Biochemist: The target is a DUF2442 domain-containing protein from the Bacteroidota/Chlorobiota group, and its site mixes greasy side chains with charged ones along exposed strands. How does a nanobody cover the first kind without stranding the second away from water?

The target sequence is: MKQTAVISIKTVTYHEPYFITFRFSDGLVRTVDFGPFLRTAKNPMTKKYLDTKLFKNFAIEHGDIVWNDYELCFPIWDLYEGSI

The starting nanobody is: QVQLQESGGGLVQAGGSLRLSCTTSGFTSSWKVISWFRQAPGEEREFVGAIILTIDFTDYADSVEGRFTISRDNAKNTFYLQMNSLKTEDTAVYYCARMKPDGFFIQSERSYDVWGQGTQVTVSS

Predicted complex (target, then binder):
């Protein structure tokens, strides 16, 4: 039986060019630079997000950060654990 | 060769203030984040705060939010940590660090490749 409280995102804030700050319900804060991930990606459908106009247009859906109807996404749990 | 050097540490009474300096050998547009970390005896190094250099955005650990402020003086190649309302639990060696170009998590010490030698801050009750 699980007795652990559910972790949720309280806020998500974008900072130019590829920084996003996640504030979680337990007070944990993660600020992530997605630049290296985007620059080293081989898939053109991923690399297009180097255009900051596309990158800053994200949403939080079903526990993920997502772009353009799930074309690019990251599970929030992986960001919370620092495992990317 | 990139170098960082902290200064301004010392002994201060609880409730007091202190300003630390992090002097660099010079920085370029390729630098993305400067952060402050601290380490108390017997503990792991802990994130204190960061400044994203392109936009001057600052962020802080919850334990220091509202009390500590990061700023910079580009003409002097220097970053500051203004510490107000100091508590005994703020006692630590304070380090400034430069984030690696490929660093991912700002709050992780593994994201940093250049470190100063540290400056001791001791807060007495």
């Amino acid at each position: 039986m699980k007795q652990t409280a559910v972790i949720s995102i309280k806020t998500v804030t974008y900072h130019e060019p590829y920084f996003i700050t996640f504030r979680f319900s337990d007070g944990l804060v993660r600020t992530v630079d997605f630049g290296p991930f985007l620059r080293t990606a081989k898939n053109p459908m991923t690399k297009k997000y180097l255009d900051t106009k596309l990158f800053k247009n994200f949403a939080i859906e079903h526990g993920d950060i997502v772009w353009n109807d799930y074309e690019l996404c990251f599970p929030i749990w992986d960001l919370y654990e620092g495992s990317i | 060769q990139v170098q960082l050097q902290e200064s301004g540490g010392g002994l201060v009474q609880a409730g007091g203030s202190l300003r630390l300096s992090c002097t660099t050998s010079g920085f370029t547009s390729s630098w993305k984040v400067i952060s402050w970390f601290r380490q108390a005896p017997g503990e792991e190094r802990e994130f204190v705060g960061a400044i994203i250099l392109t936009i001057d955005f600052t962020d802080y650990a919850d334990s220091v939010e509202g009390r500590f402020t990061i700023s910079r003086d580009n003409a002097k190649n220097t970053f500051y940590l203004q510490m107000n309302s100091l508590k005994t639990e703020d006692t630590a060696v304070y380090y400034c660090a430069r984030m690696k170009p490929d660093g991912f998590f700002i709050q992780s010490e593994r994201s940093y490749d250049v470190w100063g030698q540290g400056t001791q801050v001791t807060v007495s009750s």

Structural biologist: The structures, and the binding outcomes drawn from them, are all computed rather than measured. At the start, CDR3 runs along a target strand, with binder Phe104 and Ile106 making backbone hydrogen bonds to target Asp33 and Thr31. CDR1 and CDR2 cover target Phe19 and His15. Each step is made from the best design so far, the current lead, and compared with it.

Biochemist: What happens with Lys32Arg in CDR1 and Phe57Ile in CDR2?

Structural biologist: The pair scores below the starting design. Binder Lys32 forms a salt bridge with target Asp33, near the like charge of target Arg39, and binder Phe57 rests on target His15. The variant cannot be placed reliably, so its contacts offer no explanation.

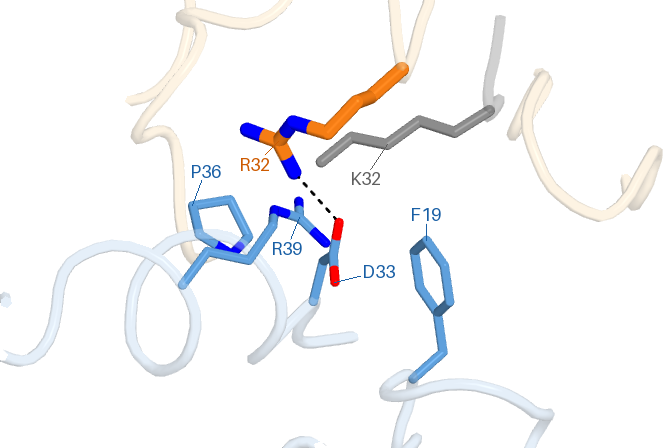
Lys32Arg near target Asp33 and Arg39, with the old side chain gray, the new one orange and target residues blue. Only one of the repeated predictions is pictured each time, with dashes for its possible hydrogen bonds; the text follows the consensus of the predictions, so the two can differ.

Biochemist: And Phe104Met, in CDR3?

Structural biologist: Predicted affinity is much higher, and this becomes the current lead. Phenylalanine lies against target Val32, Phe34 and Ile84, whereas methionine meets target Pro36, Phe37 and Ile84. The backbone bond to target Asp33 survives. A flexible hydrophobic chain probably fits here more easily than a rigid ring.

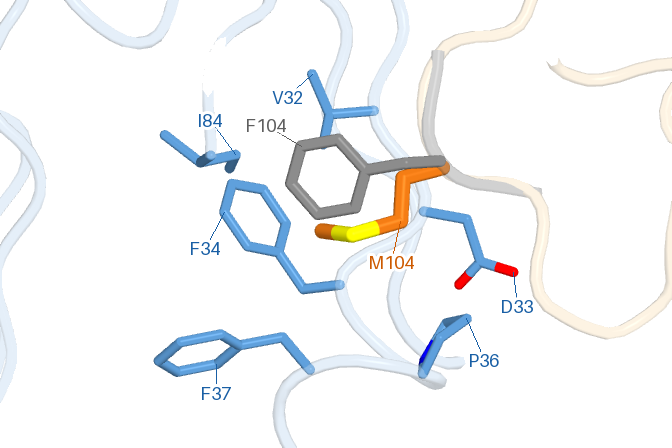
Phe104Met among target Val32, Phe34, Pro36, Phe37 and Ile84.

Biochemist: What about Phe105Tyr with Ser108Leu, in the same loop?

Structural biologist: The predicted effect is positive, and both are carried forward. Tyrosine keeps the ring's contacts with target Val32, Gly82 and Ile84 and adds target Arg30. Leucine grazes target Arg30 and Gly82, where serine has no lasting partner, and binder Arg110 gains a hydrogen bond to the target Gly82 backbone. Either change could be responsible.

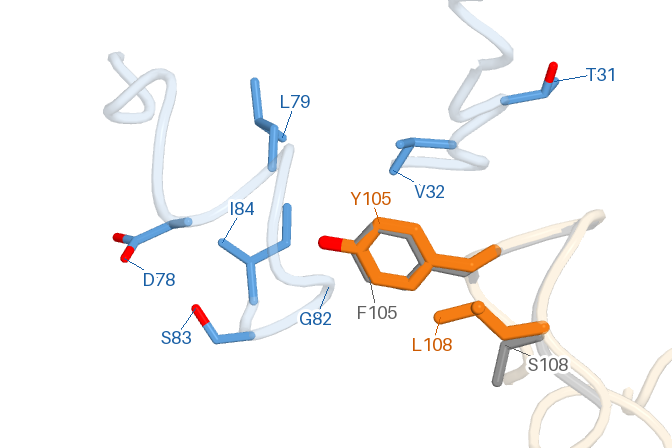
Phe105Tyr and Ser108Leu with target Val32, Gly82 and Ile84.

Biochemist: How does Phe57Leu fare?

Structural biologist: It is predicted to be neutral, so the current lead stands. Leucine leans on target His15 just as phenylalanine does, suggesting that this contact does not require an aromatic ring.

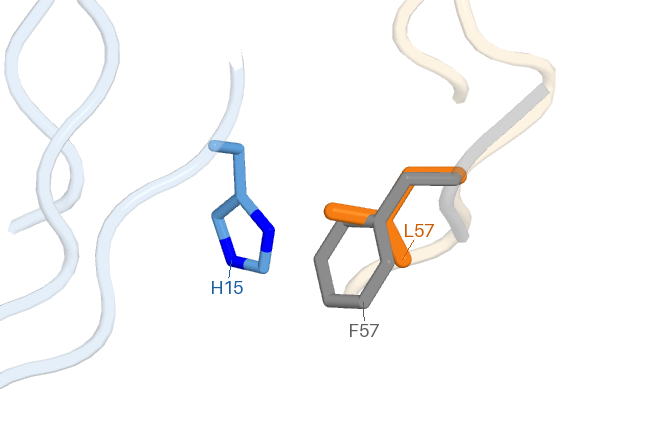
Phe57Leu beside target His15.

Biochemist: Suppose Ile52Val and Asp59Glu in CDR2 come with Ile106Met.

Structural biologist: That scores level with the current lead and is not kept. Valine still touches target Phe19, and methionine preserves both the packing against target Phe19 and Thr31 and the backbone bond. The longer glutamate hydrogen-bonds to target Thr21 and Thr31, which aspartate only brushes. Such bonds may do little more than replace bonds to water.

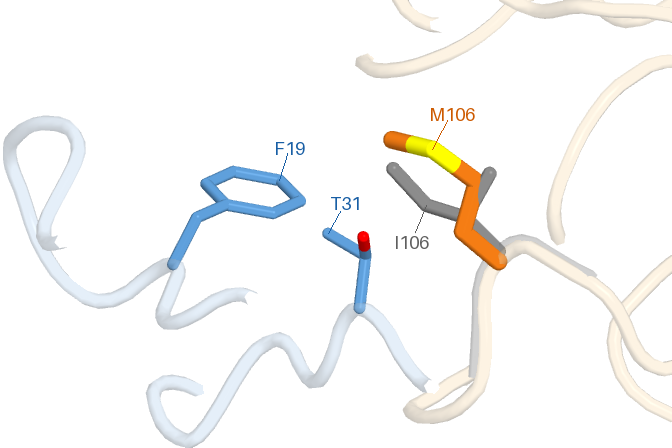
Ile106Met against target Phe19 and Thr31.

Biochemist: What do Val33Tyr in CDR1 and Thr54Leu in CDR2 do?

Structural biologist: Together they score far below the current lead. Tyrosine retains valine's contact with target Phe19 and adds a hydrogen bond to target Asp33, while binder position 54 has no steady partner either way. The contacts don't explain the drop. Crowding by the larger ring is possible, but neither change is tested alone.

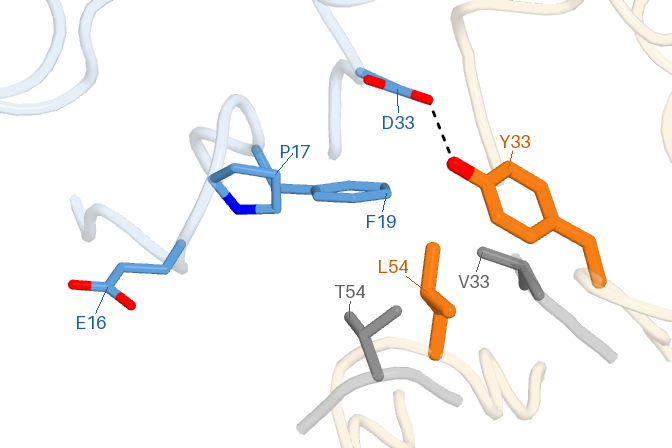
Val33Tyr and Thr54Leu with target Glu16, Phe19 and Asp33.

Biochemist: And Gln107Phe, in CDR3?

Structural biologist: It is predicted to be strongly deleterious. Glutamine lies along target Arg30 and Thr31, hydrogen-bonding to both the backbone and the side chain of that threonine. Phenylalanine can make neither bond, and sits against target Arg30, Glu81 and Gly82. The salt bridge from binder Asp62 to target Arg23 also disappears. The new packing apparently cannot replace a well-placed amide.

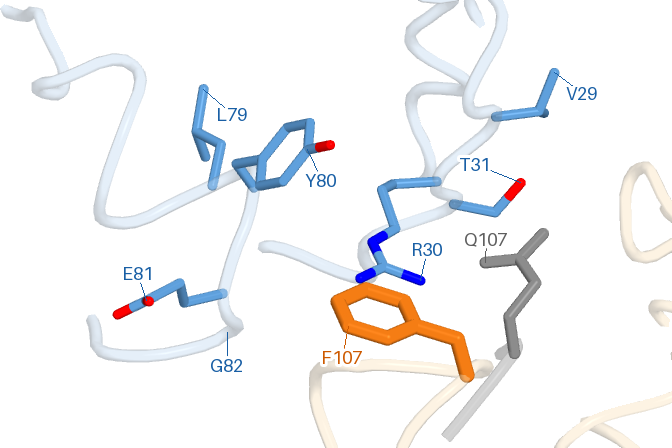
Gln107Phe among target Arg30, Thr31, Glu81 and Gly82.

Biochemist: What comes of combining Gly103Arg, Met104Phe and Tyr105Phe?

Structural biologist: Predicted affinity is lower. Arginine, like glycine, only skims target Asp33 and Pro36. Binder Phe104 keeps methionine's contacts and also touches target Phe37, while binder Phe105 keeps tyrosine's and adds target Leu79. Nothing obvious is lost, so touching more residues need not mean fitting better.

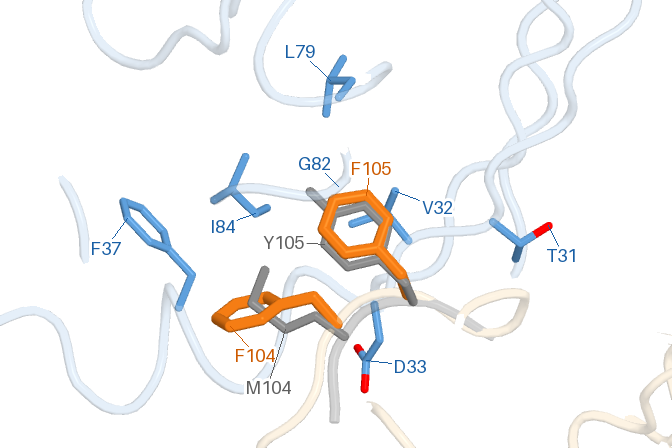
Met104Phe and Tyr105Phe with target Val32, Phe37, Leu79 and Ile84.

Biochemist: How about Lys32Val with Phe57His?

Structural biologist: The predicted effect is negative. Valine touches target Phe19 but gives up lysine's salt bridge to target Asp33. Histidine stays against target His15 and adds a hydrogen bond to it. Losing the charge pair is a plausible cause, though this step cannot separate the two changes.

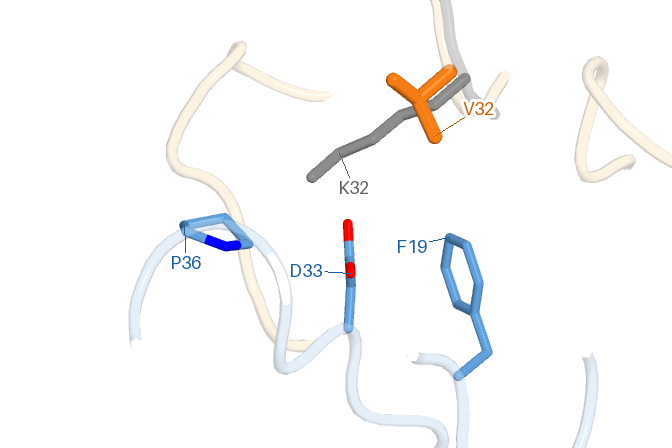
Lys32Val near target Phe19, Asp33 and Pro36.

Biochemist: What is predicted for Ile52Glu with Gly103Leu?

Structural biologist: The variant scores far below the current lead. Binder Ile52 covers target Phe19 and binder Gly103 lightly touches target Asp33 and Pro36, but after the changes no dependable binding arrangement emerges. A carboxylate may be costly to bury against an aromatic ring, or leucine may restrict the CDR3 backbone.

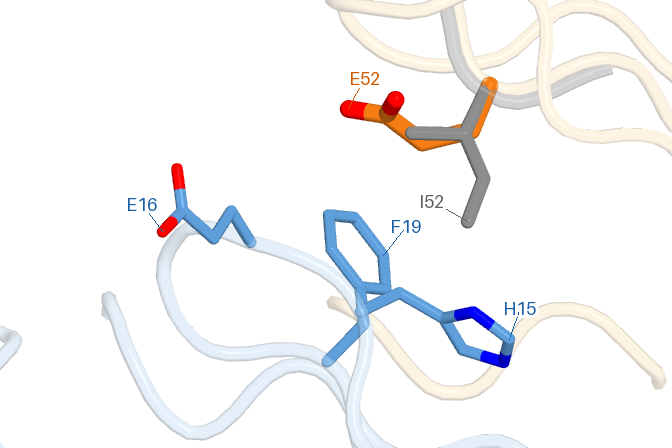
Ile52Glu laid onto the earlier design's pose, near target His15, Glu16 and Phe19.

Biochemist: And Ile106Thr by itself?

Structural biologist: Predicted affinity is much lower. Isoleucine presses against target Phe19 and Thr31 while its backbone pairs with the latter. With threonine, the nanobody has no trustworthy position on the target. I infer that a smaller, polar side chain removes hydrophobic support for the strand pairing.

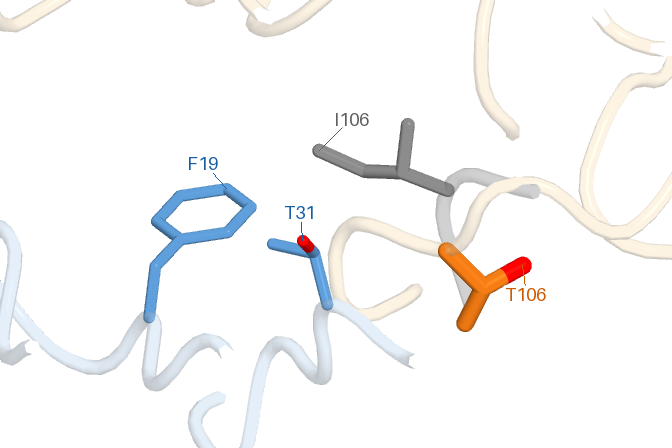
Ile106Thr laid onto the earlier design's pose, beside target Phe19 and Thr31.

Biochemist: What about Phe57Tyr with Ile106Val?

Structural biologist: The predicted effect is neutral, and neither is adopted. Tyrosine still rests on target His15, and valine keeps isoleucine's packing and backbone bond. Valine and threonine have nearly the same shape, so polarity, more than size, is the likely trouble in the previous step.

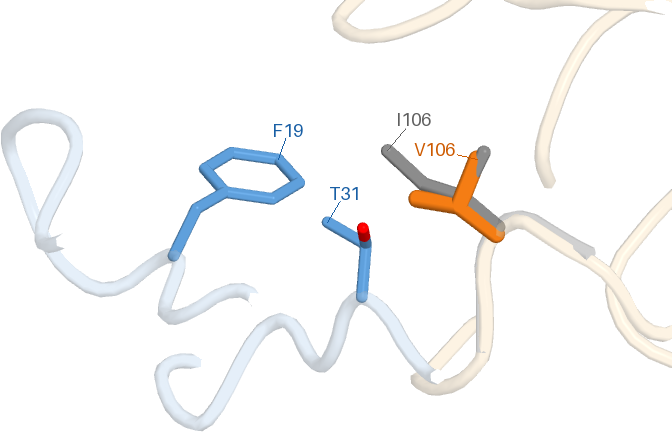
Ile106Val against target Phe19 and Thr31.

Biochemist: How does Ile52Thr compare?

Structural biologist: It scores about the same as the current lead, which stays. Threonine maintains the contact with target Phe19. Binder positions 52 and 106 thus touch the same ring, yet only 52 appears to tolerate a hydroxyl.

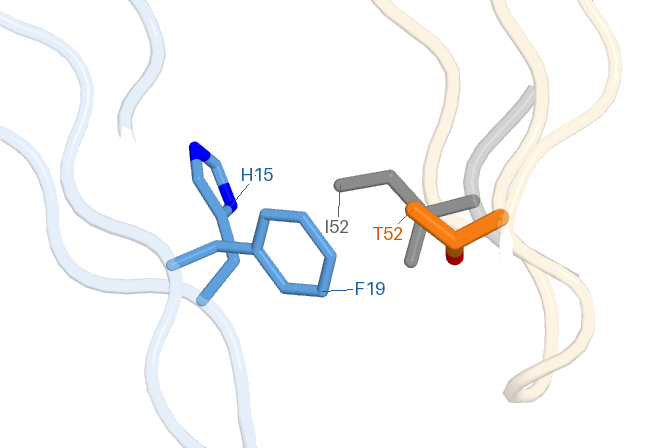
Ile52Thr near target His15 and Phe19.

Biochemist: And Ile55His, in CDR2?

Structural biologist: Predicted affinity is essentially unchanged, so isoleucine remains. It only grazes target His15 and Glu16, whereas histidine packs against that glutamate and hydrogen-bonds to it. Competition from water may cancel the benefit.

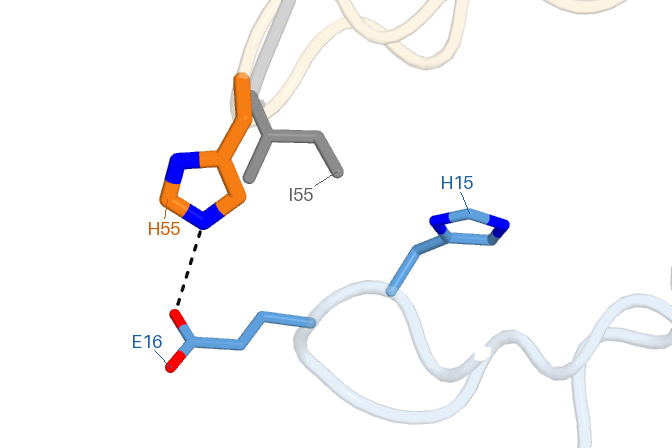
Ile55His beside target His15 and Glu16.

Biochemist: What does Tyr105Arg do?

Structural biologist: Its predicted effect is strongly negative. Arginine reaches the backbone of target Asp78 and Leu79, but loses tyrosine's packing against target Arg30 and Val32 and brings a positive charge close to that Arg30. Binder Gln107 also loses its bond to the target Thr31 side chain, and binder Met104 leaves target Ile84. Repulsion and disturbed neighbours probably outweigh the new hydrogen bonds.

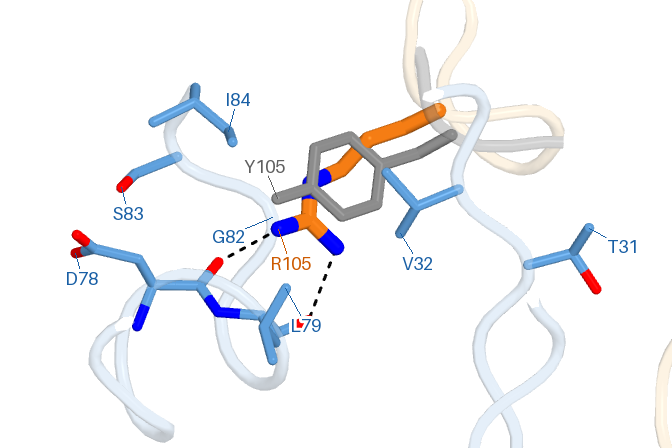
Tyr105Arg among target Val32, Asp78, Leu79 and Ile84.

Biochemist: What about Met104Phe and Tyr105Phe, with binder Gly103 left alone?

Structural biologist: They score below the current lead, so the earlier loss with this pair does not require Gly103Arg. Binder Phe104 trades target Pro36 for target Val32 and Phe37, and binder Phe105 again adds target Leu79. Given the result of Phe104Met alone, the ring at 104 is the likelier cause.

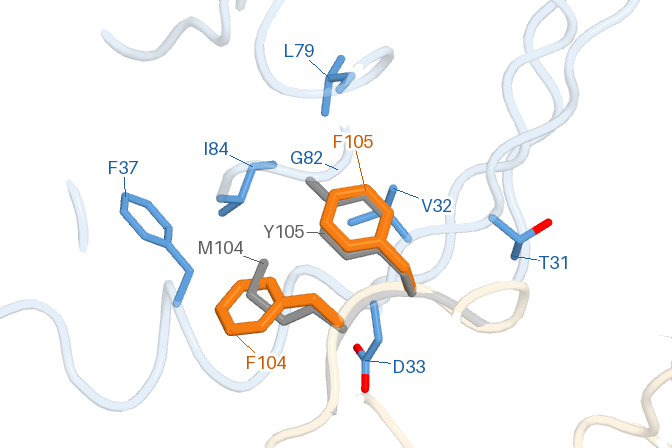
Met104Phe and Tyr105Phe near target Val32, Asp33, Phe37 and Leu79.

Biochemist: And Asp59Asn, Met104Ile and Tyr105Val together?

Structural biologist: They are predicted to be beneficial, and all three enter the current lead. Isoleucine keeps the backbone bond to target Asp33 and the contact with target Ile84, exchanging target Pro36 for Gly82. Valine touches only target Arg30, and asparagine, like aspartate, skims target Thr21 and Thr31. Binder Leu108 and Arg110 now engage target Glu81. Beta-branched residues favor extended backbones and may suit this pairing, but no single change can take the credit.

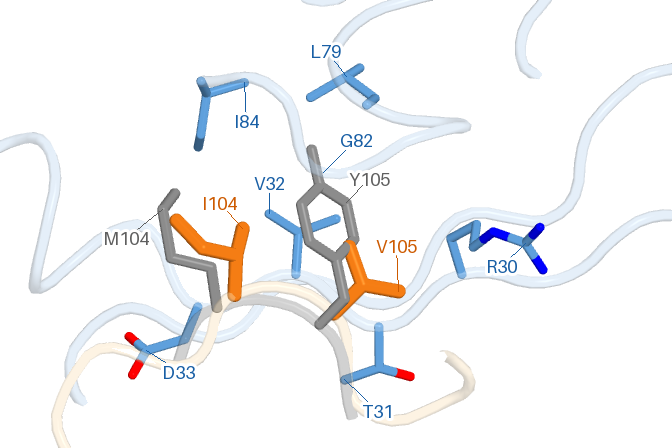
Met104Ile and Tyr105Val with target Arg30, Asp33, Gly82 and Ile84.

Biochemist: What happens with Asn59Pro?

Structural biologist: It is predicted to be neutral and is not retained. Proline gives up asparagine's faint contacts with target Thr21 and Thr31, and binder Ile52 slips off target His15. Those contacts seem to contribute little.

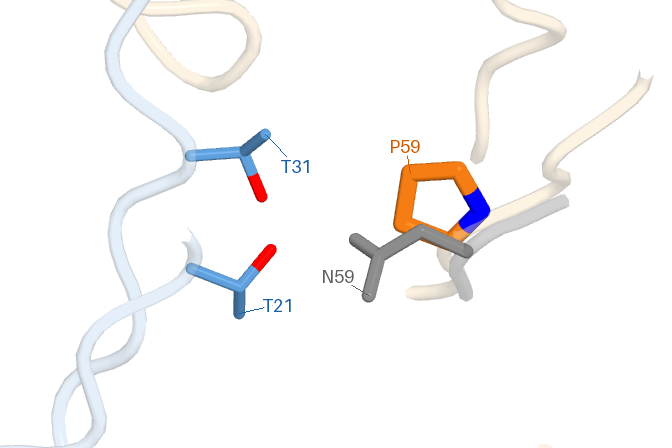
Asn59Pro near target Thr21 and Thr31.

Biochemist: Which design ranks highest overall?

Structural biologist: The one carrying Asp59Asn, Phe104Ile, Phe105Val and Ser108Leu relative to the start. It scores far above the starting design, and its interface is predicted with confidence.

Its sequence is: QVQLQESGGGLVQAGGSLRLSCTTSGFTSSWKVISWFRQAPGEEREFVGAIILTIDFTNYADSVEGRFTISRDNAKNTFYLQMNSLKTEDTAVYYCARMKPDGIVIQLERSYDVWGQGTQVTVSS

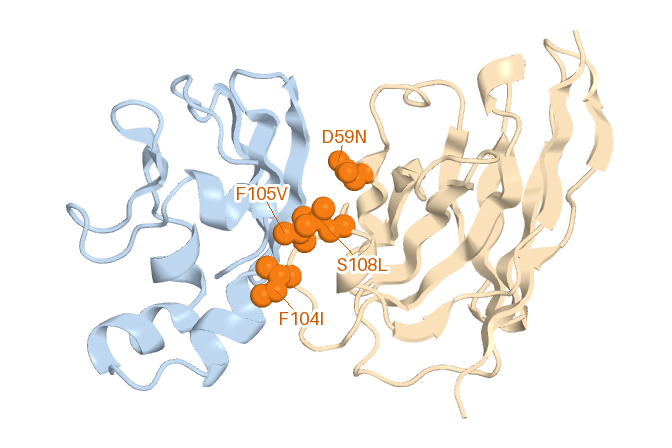
The whole final complex, with the target pale blue, the binder pale orange and side chains that differ from the start as orange spheres.

Biochemist: So what does this target want from a binder?

Structural biologist: The predictions favor a CDR3 whose backbone pairs with target Thr31 and Asp33. Binder position 104 does best with a nonaromatic hydrophobic side chain, methionine or isoleucine, against target Ile84. Position 105 suits an uncharged residue such as tyrosine or valine beside target Arg30. Position 106 needs a nonpolar side chain on target Phe19, and 107 favors glutamine for its bonds to target Thr31.

Around that core, the best model has binder Val33 on target Phe19, binder Leu108 against target Arg30 and Glu81, and salt bridges from binder Lys32, Asp62 and Arg110 to target Asp33, Arg23 and Glu81, respectively. Binder positions 52, 55, 57 and 59 accept some variety, though extra hydrogen bonds there bring no evident gain.

In the binder, the predictions argue against phenylalanine at 104 or 107, arginine at 105 and threonine at 106. Less certainly, because each comes with a second change, they also disfavor replacing Lys32, putting tyrosine at 33 and placing glutamate at 52.